Q: The target is a DUF3168 domain-containing protein from Chloroflexota: MFRSALTALSNLSVSGVSVNYDIDTVPDIIHRGQLPALLVLPIEPQPAGEGFEVIGFADGIKTMTYTVTHLLLVAPSAAGNGVKSHLPDLIDLIDNYFMALAASVTLGGALMEPARVHVEPGVFTYGETDYIGCAFRHVWMVQI

The starting binder is: FSSKENFFVIDVDFYLQLKRQGYSLEEIERIMKEKFKESMKARGREVDVDDEDSDDPVVILMQSMSKIIMRYLRLVN

The two are predicted to dock like this:
């Protein structure tokens, strides 16, 4: 189930995205010809006070909460005339992401419930470069 | 990777749960705009999230994100 969800996430068809890297193929360096890119990334340091990793215990059943980041990188933040010049592209790509997610809200049935997502548009450092982009932070509950 | 600058955070699941509880889409949109305003105030900014003529990049992005998420909520049941 968890691996099926990871695979479905890397197969999400988002219009305008050049490459959607799965968790096993994410490169150390993103070249401009590969942008806009989506990257499936493992559990990241959590925002302060968010608490995305929880082991639940109810009626002898153990559950675990996994956080997976689907990182959208649009363009280097220094390219063009700064952040404002990239907003139309960022907005269109986020819209396309949600359209793709709406078409596969359980990731093709890999999830038992609609995808739980937090959306964090911003500037992200990947490698040595700052990018305009958006982190789509998925929270998945699985029975272990 | 690391987040160098976070413009804002939207908990889309929170709004999906409000819809599941029977909240109207109009009420959900109002709550979302209030949370945007609260988030900006916590960062020391007073914003008019309804200002259609704003040239502030953050306000433009908030307005667009509100529309995107409201459409998503209509599509997902």
């Amino acid at each position: 189930m968890f691996r099926s969800a990871l695979t479905a996430l890397s197969n999400l068809s988002v219009s305008g995205v050049s490459v959607n890297y799965d968790i096993d193929t994410v490169p150390d360096i993103i070249h401009r010809g590969q942008l806009p890119a989506l990257l499936v990334l493992p559990i990241e340091p959590q925002p302060a006070g968010e608490g995305f990793e929880v082991i639940g215990f109810a009626d002898g059943i153990k559950t675990m909460t996994y956080t997976v980041t689907h990182l959208l990188l649009v363009a280097p933040s220094a390219a063009g005339n700064g952040v404002k010049s990239h907003l139309p592209d960022l907005i269109d790509l986020i819209d396309n992401y949600f359209m793709a997610l709406a078409a596969s809200v359980t990731l093709g049935g890999a999830l038992m419930e609609p995808a739980r997502v937090h959306v964090e548009p911003g500037v992200f450092t990947y490698g040595e470069t700052d990018y305009i982009g958006c982190a789509f932070r998925h929270v998945w509950m699985v029975q272990i | 990777f690391s987040s160098k600058e976070n413009f804002f955070v939207i908990d889309v699941d929170f709004y999906l749960q409000l819809k599941r509880q029977g909240y109207s889409l109009e009420e959900i949109e109002r709550i979302m705009k209030e949370k945007f305003k609260e988030s900006m105030k916590a960062r020391g900014r007073e914003v008019d999230v309804d200002d259609e003529d704003s040239d502030d990049p953050v306000v433009i992005l908030m307005q667009s994100m509100s529309k995107i998420i409201m459409r998503y909520l209509r599509l997902v049941n």

A: All structures and binding outcomes here are computed, not measured.

Q: What does K4->M + D13->E + Y72->E do to the binder? K4 pairs with the target's V123 backbone and forms a salt bridge with D130, D13 bridges to target R116, and Y72 rests on target F98, L101 and A102.

A: Predicted binding is much weaker. The salt bridges and position 4's backbone bond disappear, and E72 only grazes F98. Putting a charge against that hydrophobic patch is probably costly, though the substitutions are not separated.

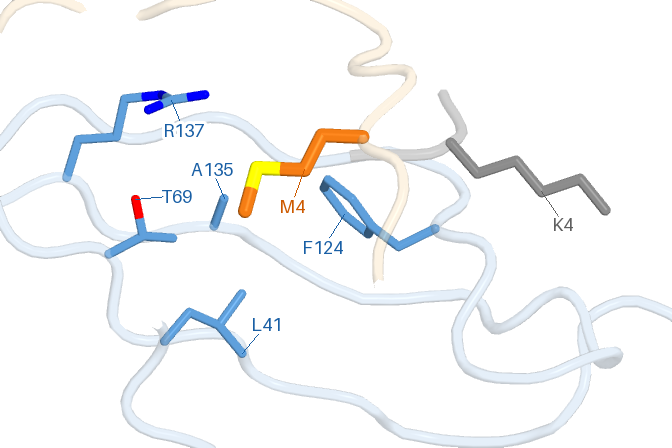
K4->M near target F124 and R137, with the old binder laid onto the new pose, the old side chain gray, the new orange and target residues blue. Here and below, any dashes link polar atoms that lie close in one sampled model; the text goes by what most predictions agree on, which may be fewer bonds.

Q: What about F1->W + R71->K + Y72->R? F1 lies against target L41, E44, T69, L71, F124 and Y126, R71 meets target D95 and M99, and Y72 covers the F98 patch.

A: The predicted effect is negative. W1 keeps most contacts and K71 keeps the salt bridge to D95, but R72 hardly reaches the patch, and binder L75 loses target M99 and A102. That surface seems to suit neither charge.

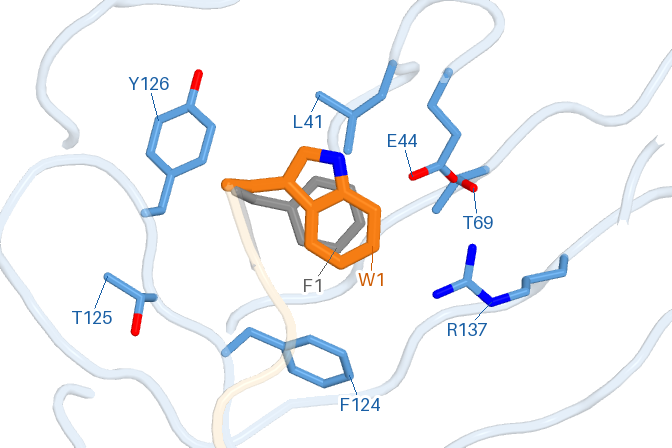
F1->W beside target L41, T69, F124 and Y126.

Q: And S2->N + I68->M? S2 makes a backbone hydrogen bond with target T125, while I68, in the binder's third helix, touches target D95 and F98.

A: This is computed to be unfavorable. N2 retains the bond, while M68 trades F98 for target I94, and binder I69 picks up F98. Branched isoleucine may fit better than flexible methionine.

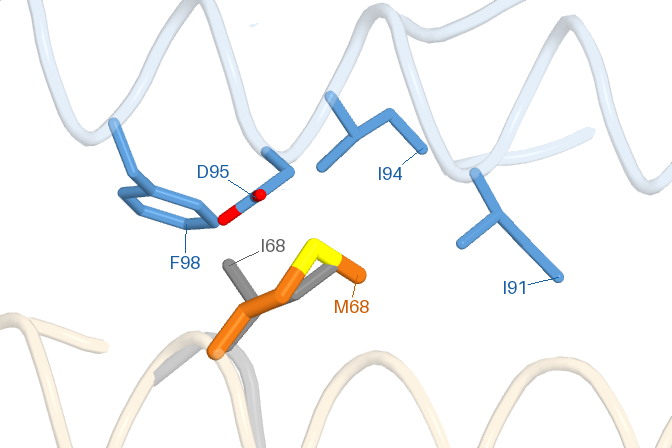
I68->M among target I91, I94, D95 and F98.

Q: How does S3->K + F7->Y + V12->D fare? S3 touches target F124, F7 sits against target V83 and P121 through V123, and V12 contacts target F98 and V117.

A: Predicted binding is weaker. K3 gains a salt bridge to target E120 but approaches the target's positive R137. Y7 loses its packing with V83 and V123, and D12 keeps only a backbone bond. Repulsion and lost hydrophobic contact could both contribute.

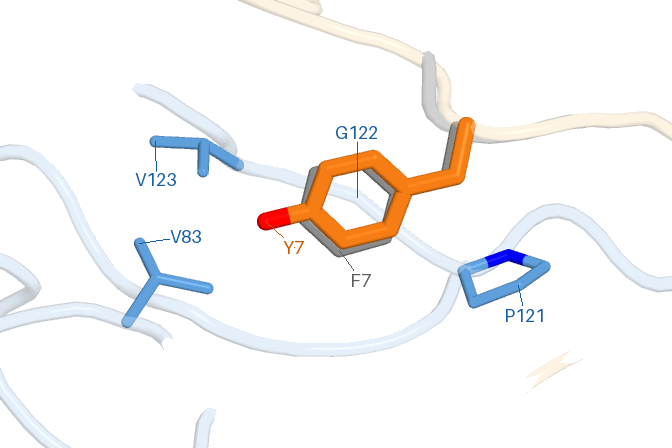
F7->Y beside target V83, P121, G122 and V123.

Q: What happens with F1->S + N6->S? F1 occupies the target surface around L41 and F124, and N6 brushes target E120 and P121.

A: Predicted binding is stronger, and this design becomes the running best. Both serines touch the target only lightly, and binder S2 and K4 lose backbone bonds to it, so the contacts do not explain the gain.

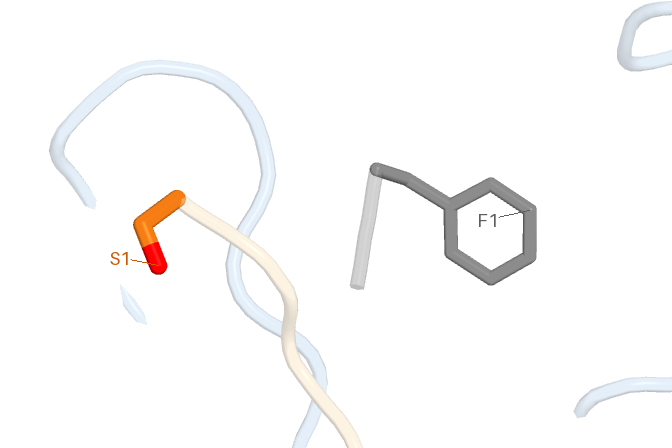
F1->S with the old binder laid onto the new pose and no target residue close enough to draw.

Q: From there, what about D11->Q + D13->N + Y72->G? D11 hydrogen-bonds to target H118, D13 pairs with target R116, and Y72 covers target F98, L101 and A102.

A: The predicted effect is strongly negative. The binder cannot be placed reliably, so new contacts are unknown. Glycine removes the ring and tends to destabilize helices, which may compound the loss of D13's charge.

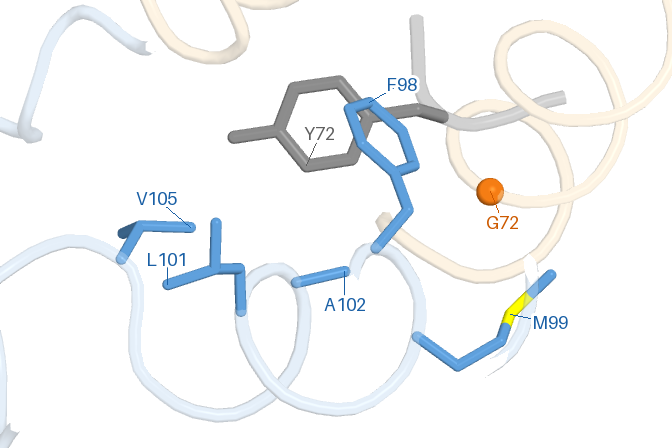
Y72->G near target F98, L101 and A102.

Q: And V12->P + R20->Q? V12, in the first helix, touches target F98 and bonds to the target's V117 backbone. R20 skims target P114.

A: This is computed to be highly unfavorable. P12 contacts target F98 and V119, but proline has no amide hydrogen to donate, and the V117 bond vanishes. Binder D11 loses its bond to H118, and Q20 makes no lasting contact. Broken backbone pairing is a likely cause.

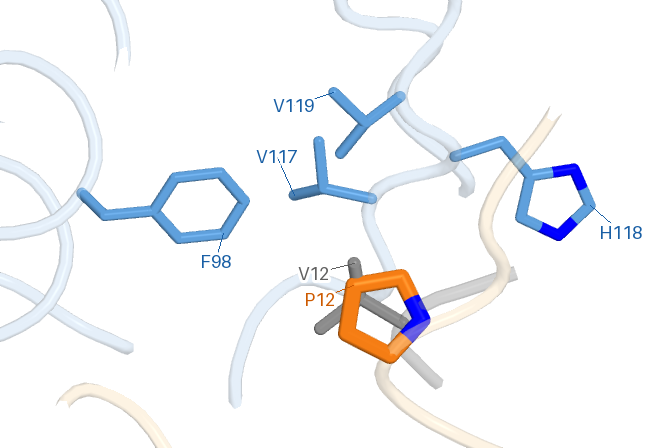
V12->P beside target F98, V117, H118 and V119.

Q: What does S3->P + V9->K do? Both are loop positions, with S3 now just brushing target F124 and T125, and V9 against target E120.

A: The predicted effect is positive, so both join the running best. P3 settles against E120 and F124, K9 stays on E120, binder S1 bonds to target R137, and K4 regains its V123 backbone bond. Proline may steady this end of the chain, and lysine may suit the acidic E120, although no salt bridge appears.

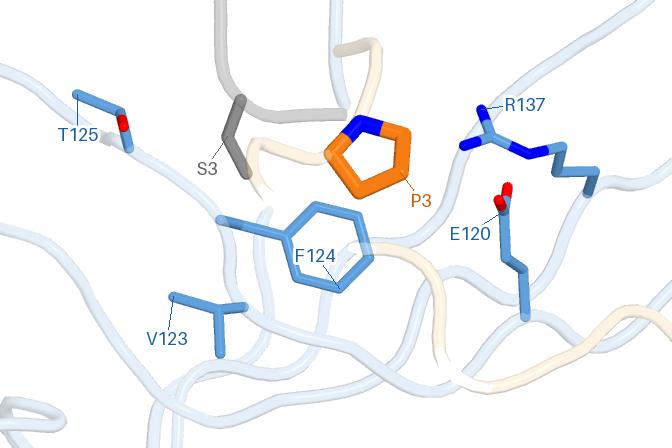
S3->P near target E120, F124 and R137.

Q: How about K4->V + M62->F + I69->V? K4 engages target V123 and D130, while M62 and I69, in the third helix, have no consistent target contact.

A: Predicted binding is stronger, and all three are carried forward. V4 gives up the D130 salt bridge but keeps the backbone bond, F62 stays off the target, and V69 grazes F98. Binder I10, L61 and M65 gain contact with target V119, L87 and P121, respectively. Valine's preference for strands or altered packing inside the binder might improve the fit.

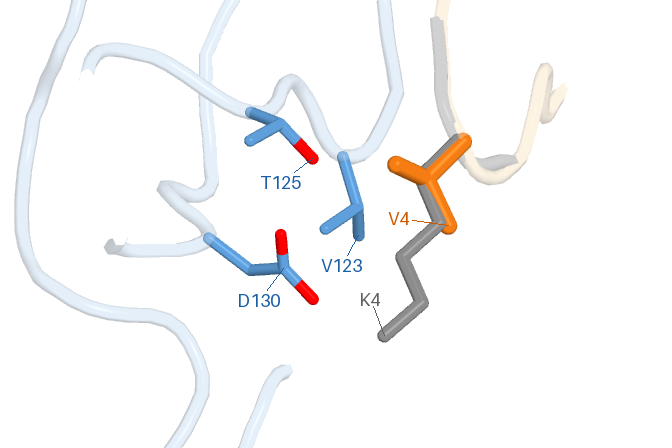
K4->V beside target V123, T125 and D130.

Q: What follows from F8->W + I10->A? F8 leans on target P121, and I10 both contacts target V119 and bonds to its backbone.

A: Predicted binding is far weaker. A10 keeps only the backbone bond, W8 makes glancing contact, and binder V12, L61 and M65 each lose some packing. Side-chain size here probably affects how the surrounding hydrophobic residues sit.

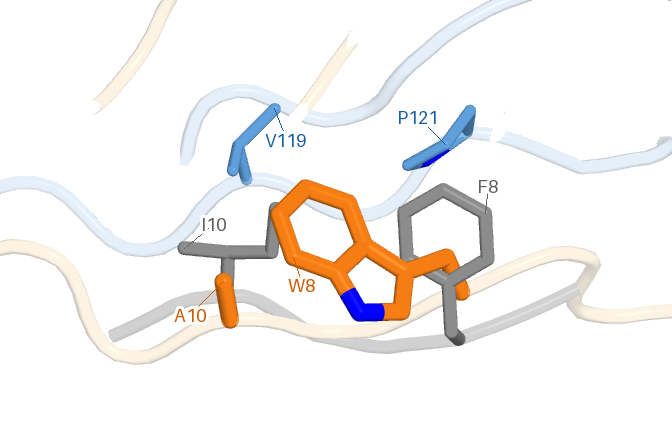
F8->W + I10->A near target V119 and P121.

Q: And S2->E + V4->M? S2 lightly touches target F124 and R137, and V4 pairs with the target's V123 backbone.

A: Predicted binding is about the same, and the running best stays. E2 skims target T125, while M4 loses the backbone bond and gains contact with F124, changes that may offset each other.

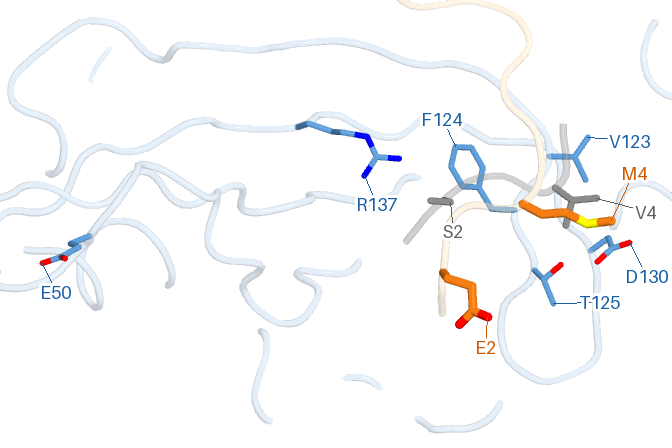
S2->E + V4->M near target V123, F124, T125 and R137.

Q: What about I10->S + L61->R? I10 lies on target V119, and L61 nestles among target L87, L90, I91 and P121.

A: The pair is computed to be very unfavorable. No dependable binding arrangement emerges. Arginine would bring a long, charged side chain into a nonpolar pocket, and serine would remove hydrophobic bulk, so either could be responsible.

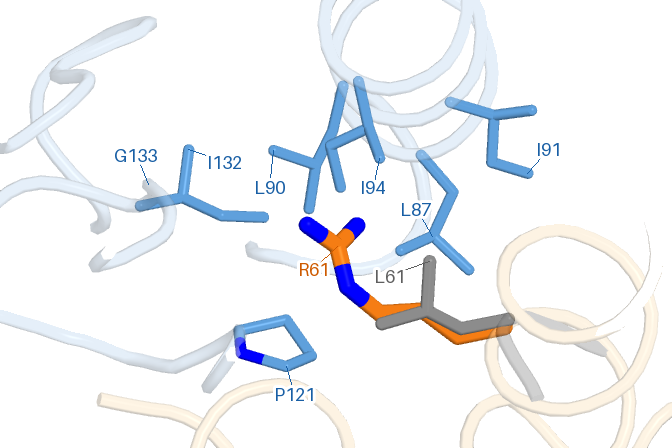
L61->R near target L87, L90, I91 and P121, with the variant laid onto the earlier design's pose.

Q: How does R20->E + R71->N compare? R20 grazes target P114, while R71 forms a salt bridge and hydrogen bond with target D95 and touches M99.

A: The predicted effect is roughly neutral, and neither is kept. E20 has no stable contact, and N71 only brushes M99. The D95 salt bridge appears dispensable, unless E20 somehow compensates.

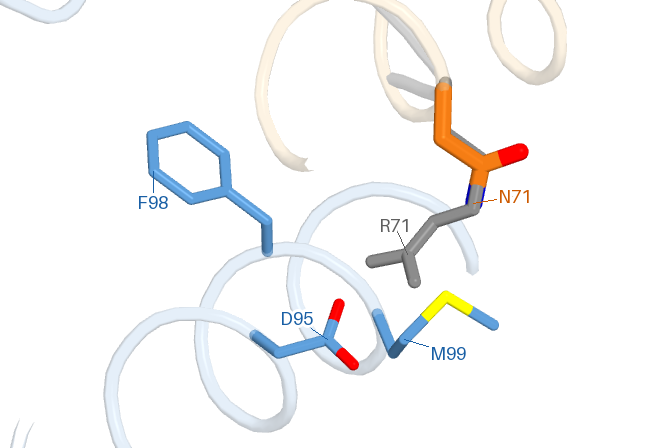
R71->N beside target D95, F98 and M99.

Q: And P3->R + L61->A? P3 rests on target E120 and F124, and L61 fills the target pocket around L87 and I91.

A: Predicted binding is much weaker. A61 scarcely reaches the pocket, R3 merely skims target T125, and binder S1 and V4 lose their hydrogen bonds to the target. An underfilled pocket and a looser chain end are both plausible causes.

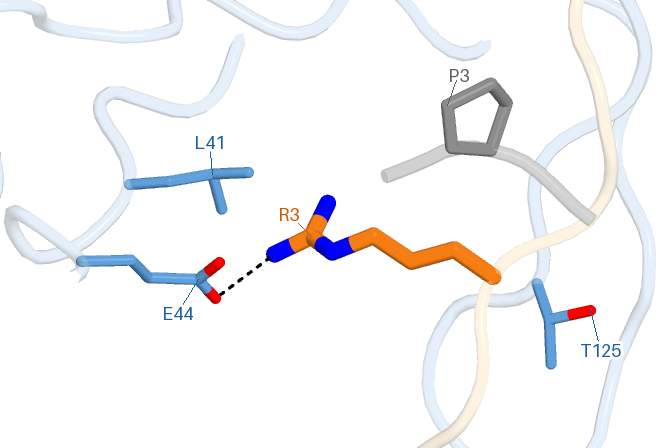
P3->R near target L41, E44 and T125, with the old binder laid onto the new pose.

Q: What does S1->F + K9->S do? S1's backbone bonds to target R137, and K9 lies against target E120.

A: The predicted effect is negative. F1 again contacts target L41, T69, L71 and F124, and S9 hydrogen-bonds to target H118. However, binder P3, E5 and I10 lose packing with target E120, V123 and V119, respectively. Seating the ring may pull the neighboring segment out of place, though losing lysine could matter too.

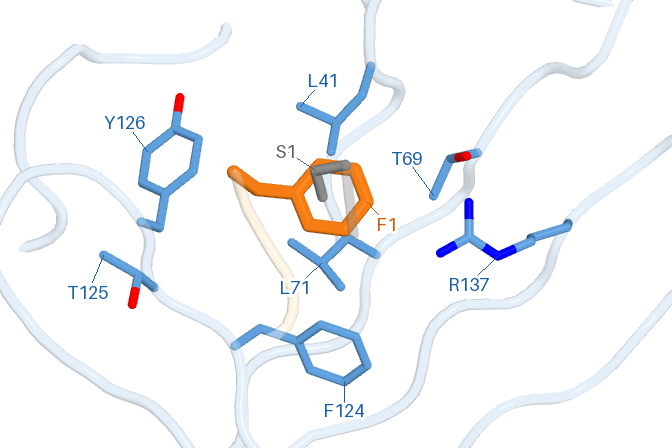
S1->F near target L41, T69, L71 and F124, with the old binder laid onto the new pose.

Q: What about M65->E + I68->E? M65 contacts target I94, V119 and P121, and I68 meets target D95 and F98.

A: This design is computed to be strongly unfavorable. E65 retains only I94, while E68 loses F98 and sits by the similarly negative D95. Lost hydrophobic packing and charge repulsion probably combine.

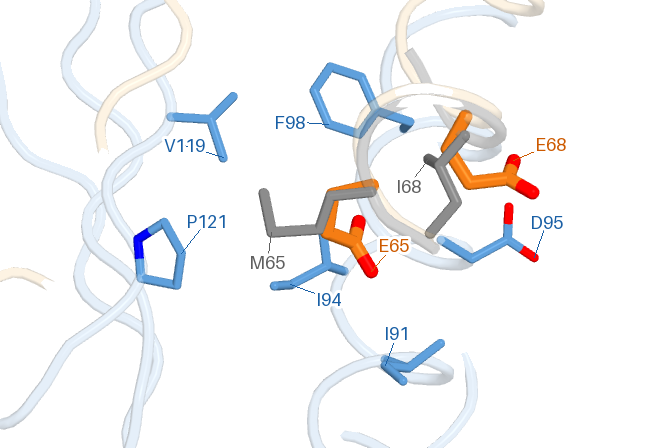
M65->E + I68->E among target I94, D95, F98, V119 and P121.

Q: Which design is best overall?

A: The one carrying F1->S + S3->P + K4->V + N6->S + V9->K + M62->F + I69->V. Its predicted binding is much stronger than the starting binder's, and its interface is modelled with confidence: SSPVESFFKIDVDFYLQLKRQGYSLEEIERIMKEKFKESMKARGREVDVDDEDSDDPVVILFQSMSKIVMRYLRLVN

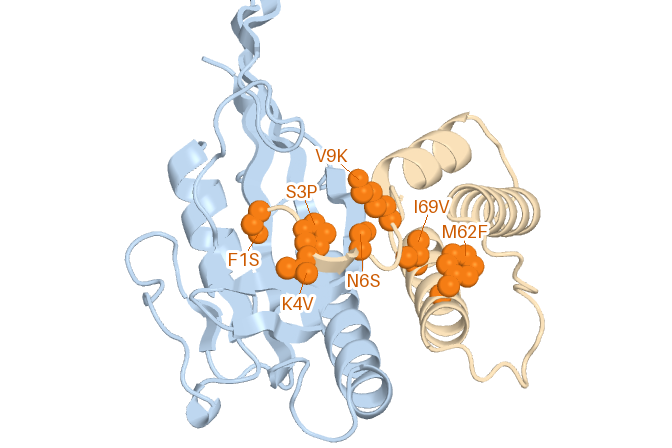
The final complex, with the target pale blue, the binder pale orange and side chains that differ from the start as orange spheres.

Q: What does this target want from a binder?

A: The predictions favor an extended segment that pairs its backbone with target V117, V119, P121 and V123, plus a helix covering the target's hydrophobic face from L87 to A102. Because substitutions always come in groups, individual preferences are inferences.

Along the binder's extended segment, they favor phenylalanine at 7 and 8, branched hydrophobic residues at 10 and 12, and aspartate at 13 facing target R116. Serines at 1 and 6, proline at 3, valine at 4 and lysine at 9 accompany predicted gains. On the binder's helix, they favor nonpolar L61, M65 and I68 and aromatic Y72, with F62 and V69 perhaps helping indirectly.

Salt bridges to target D95 and D130 look optional. The changes to avoid are a bulky ring at binder position 1, proline at 12, smaller side chains at 10, 61 or 72, and charges at 12, 61, 65, 68 or 72.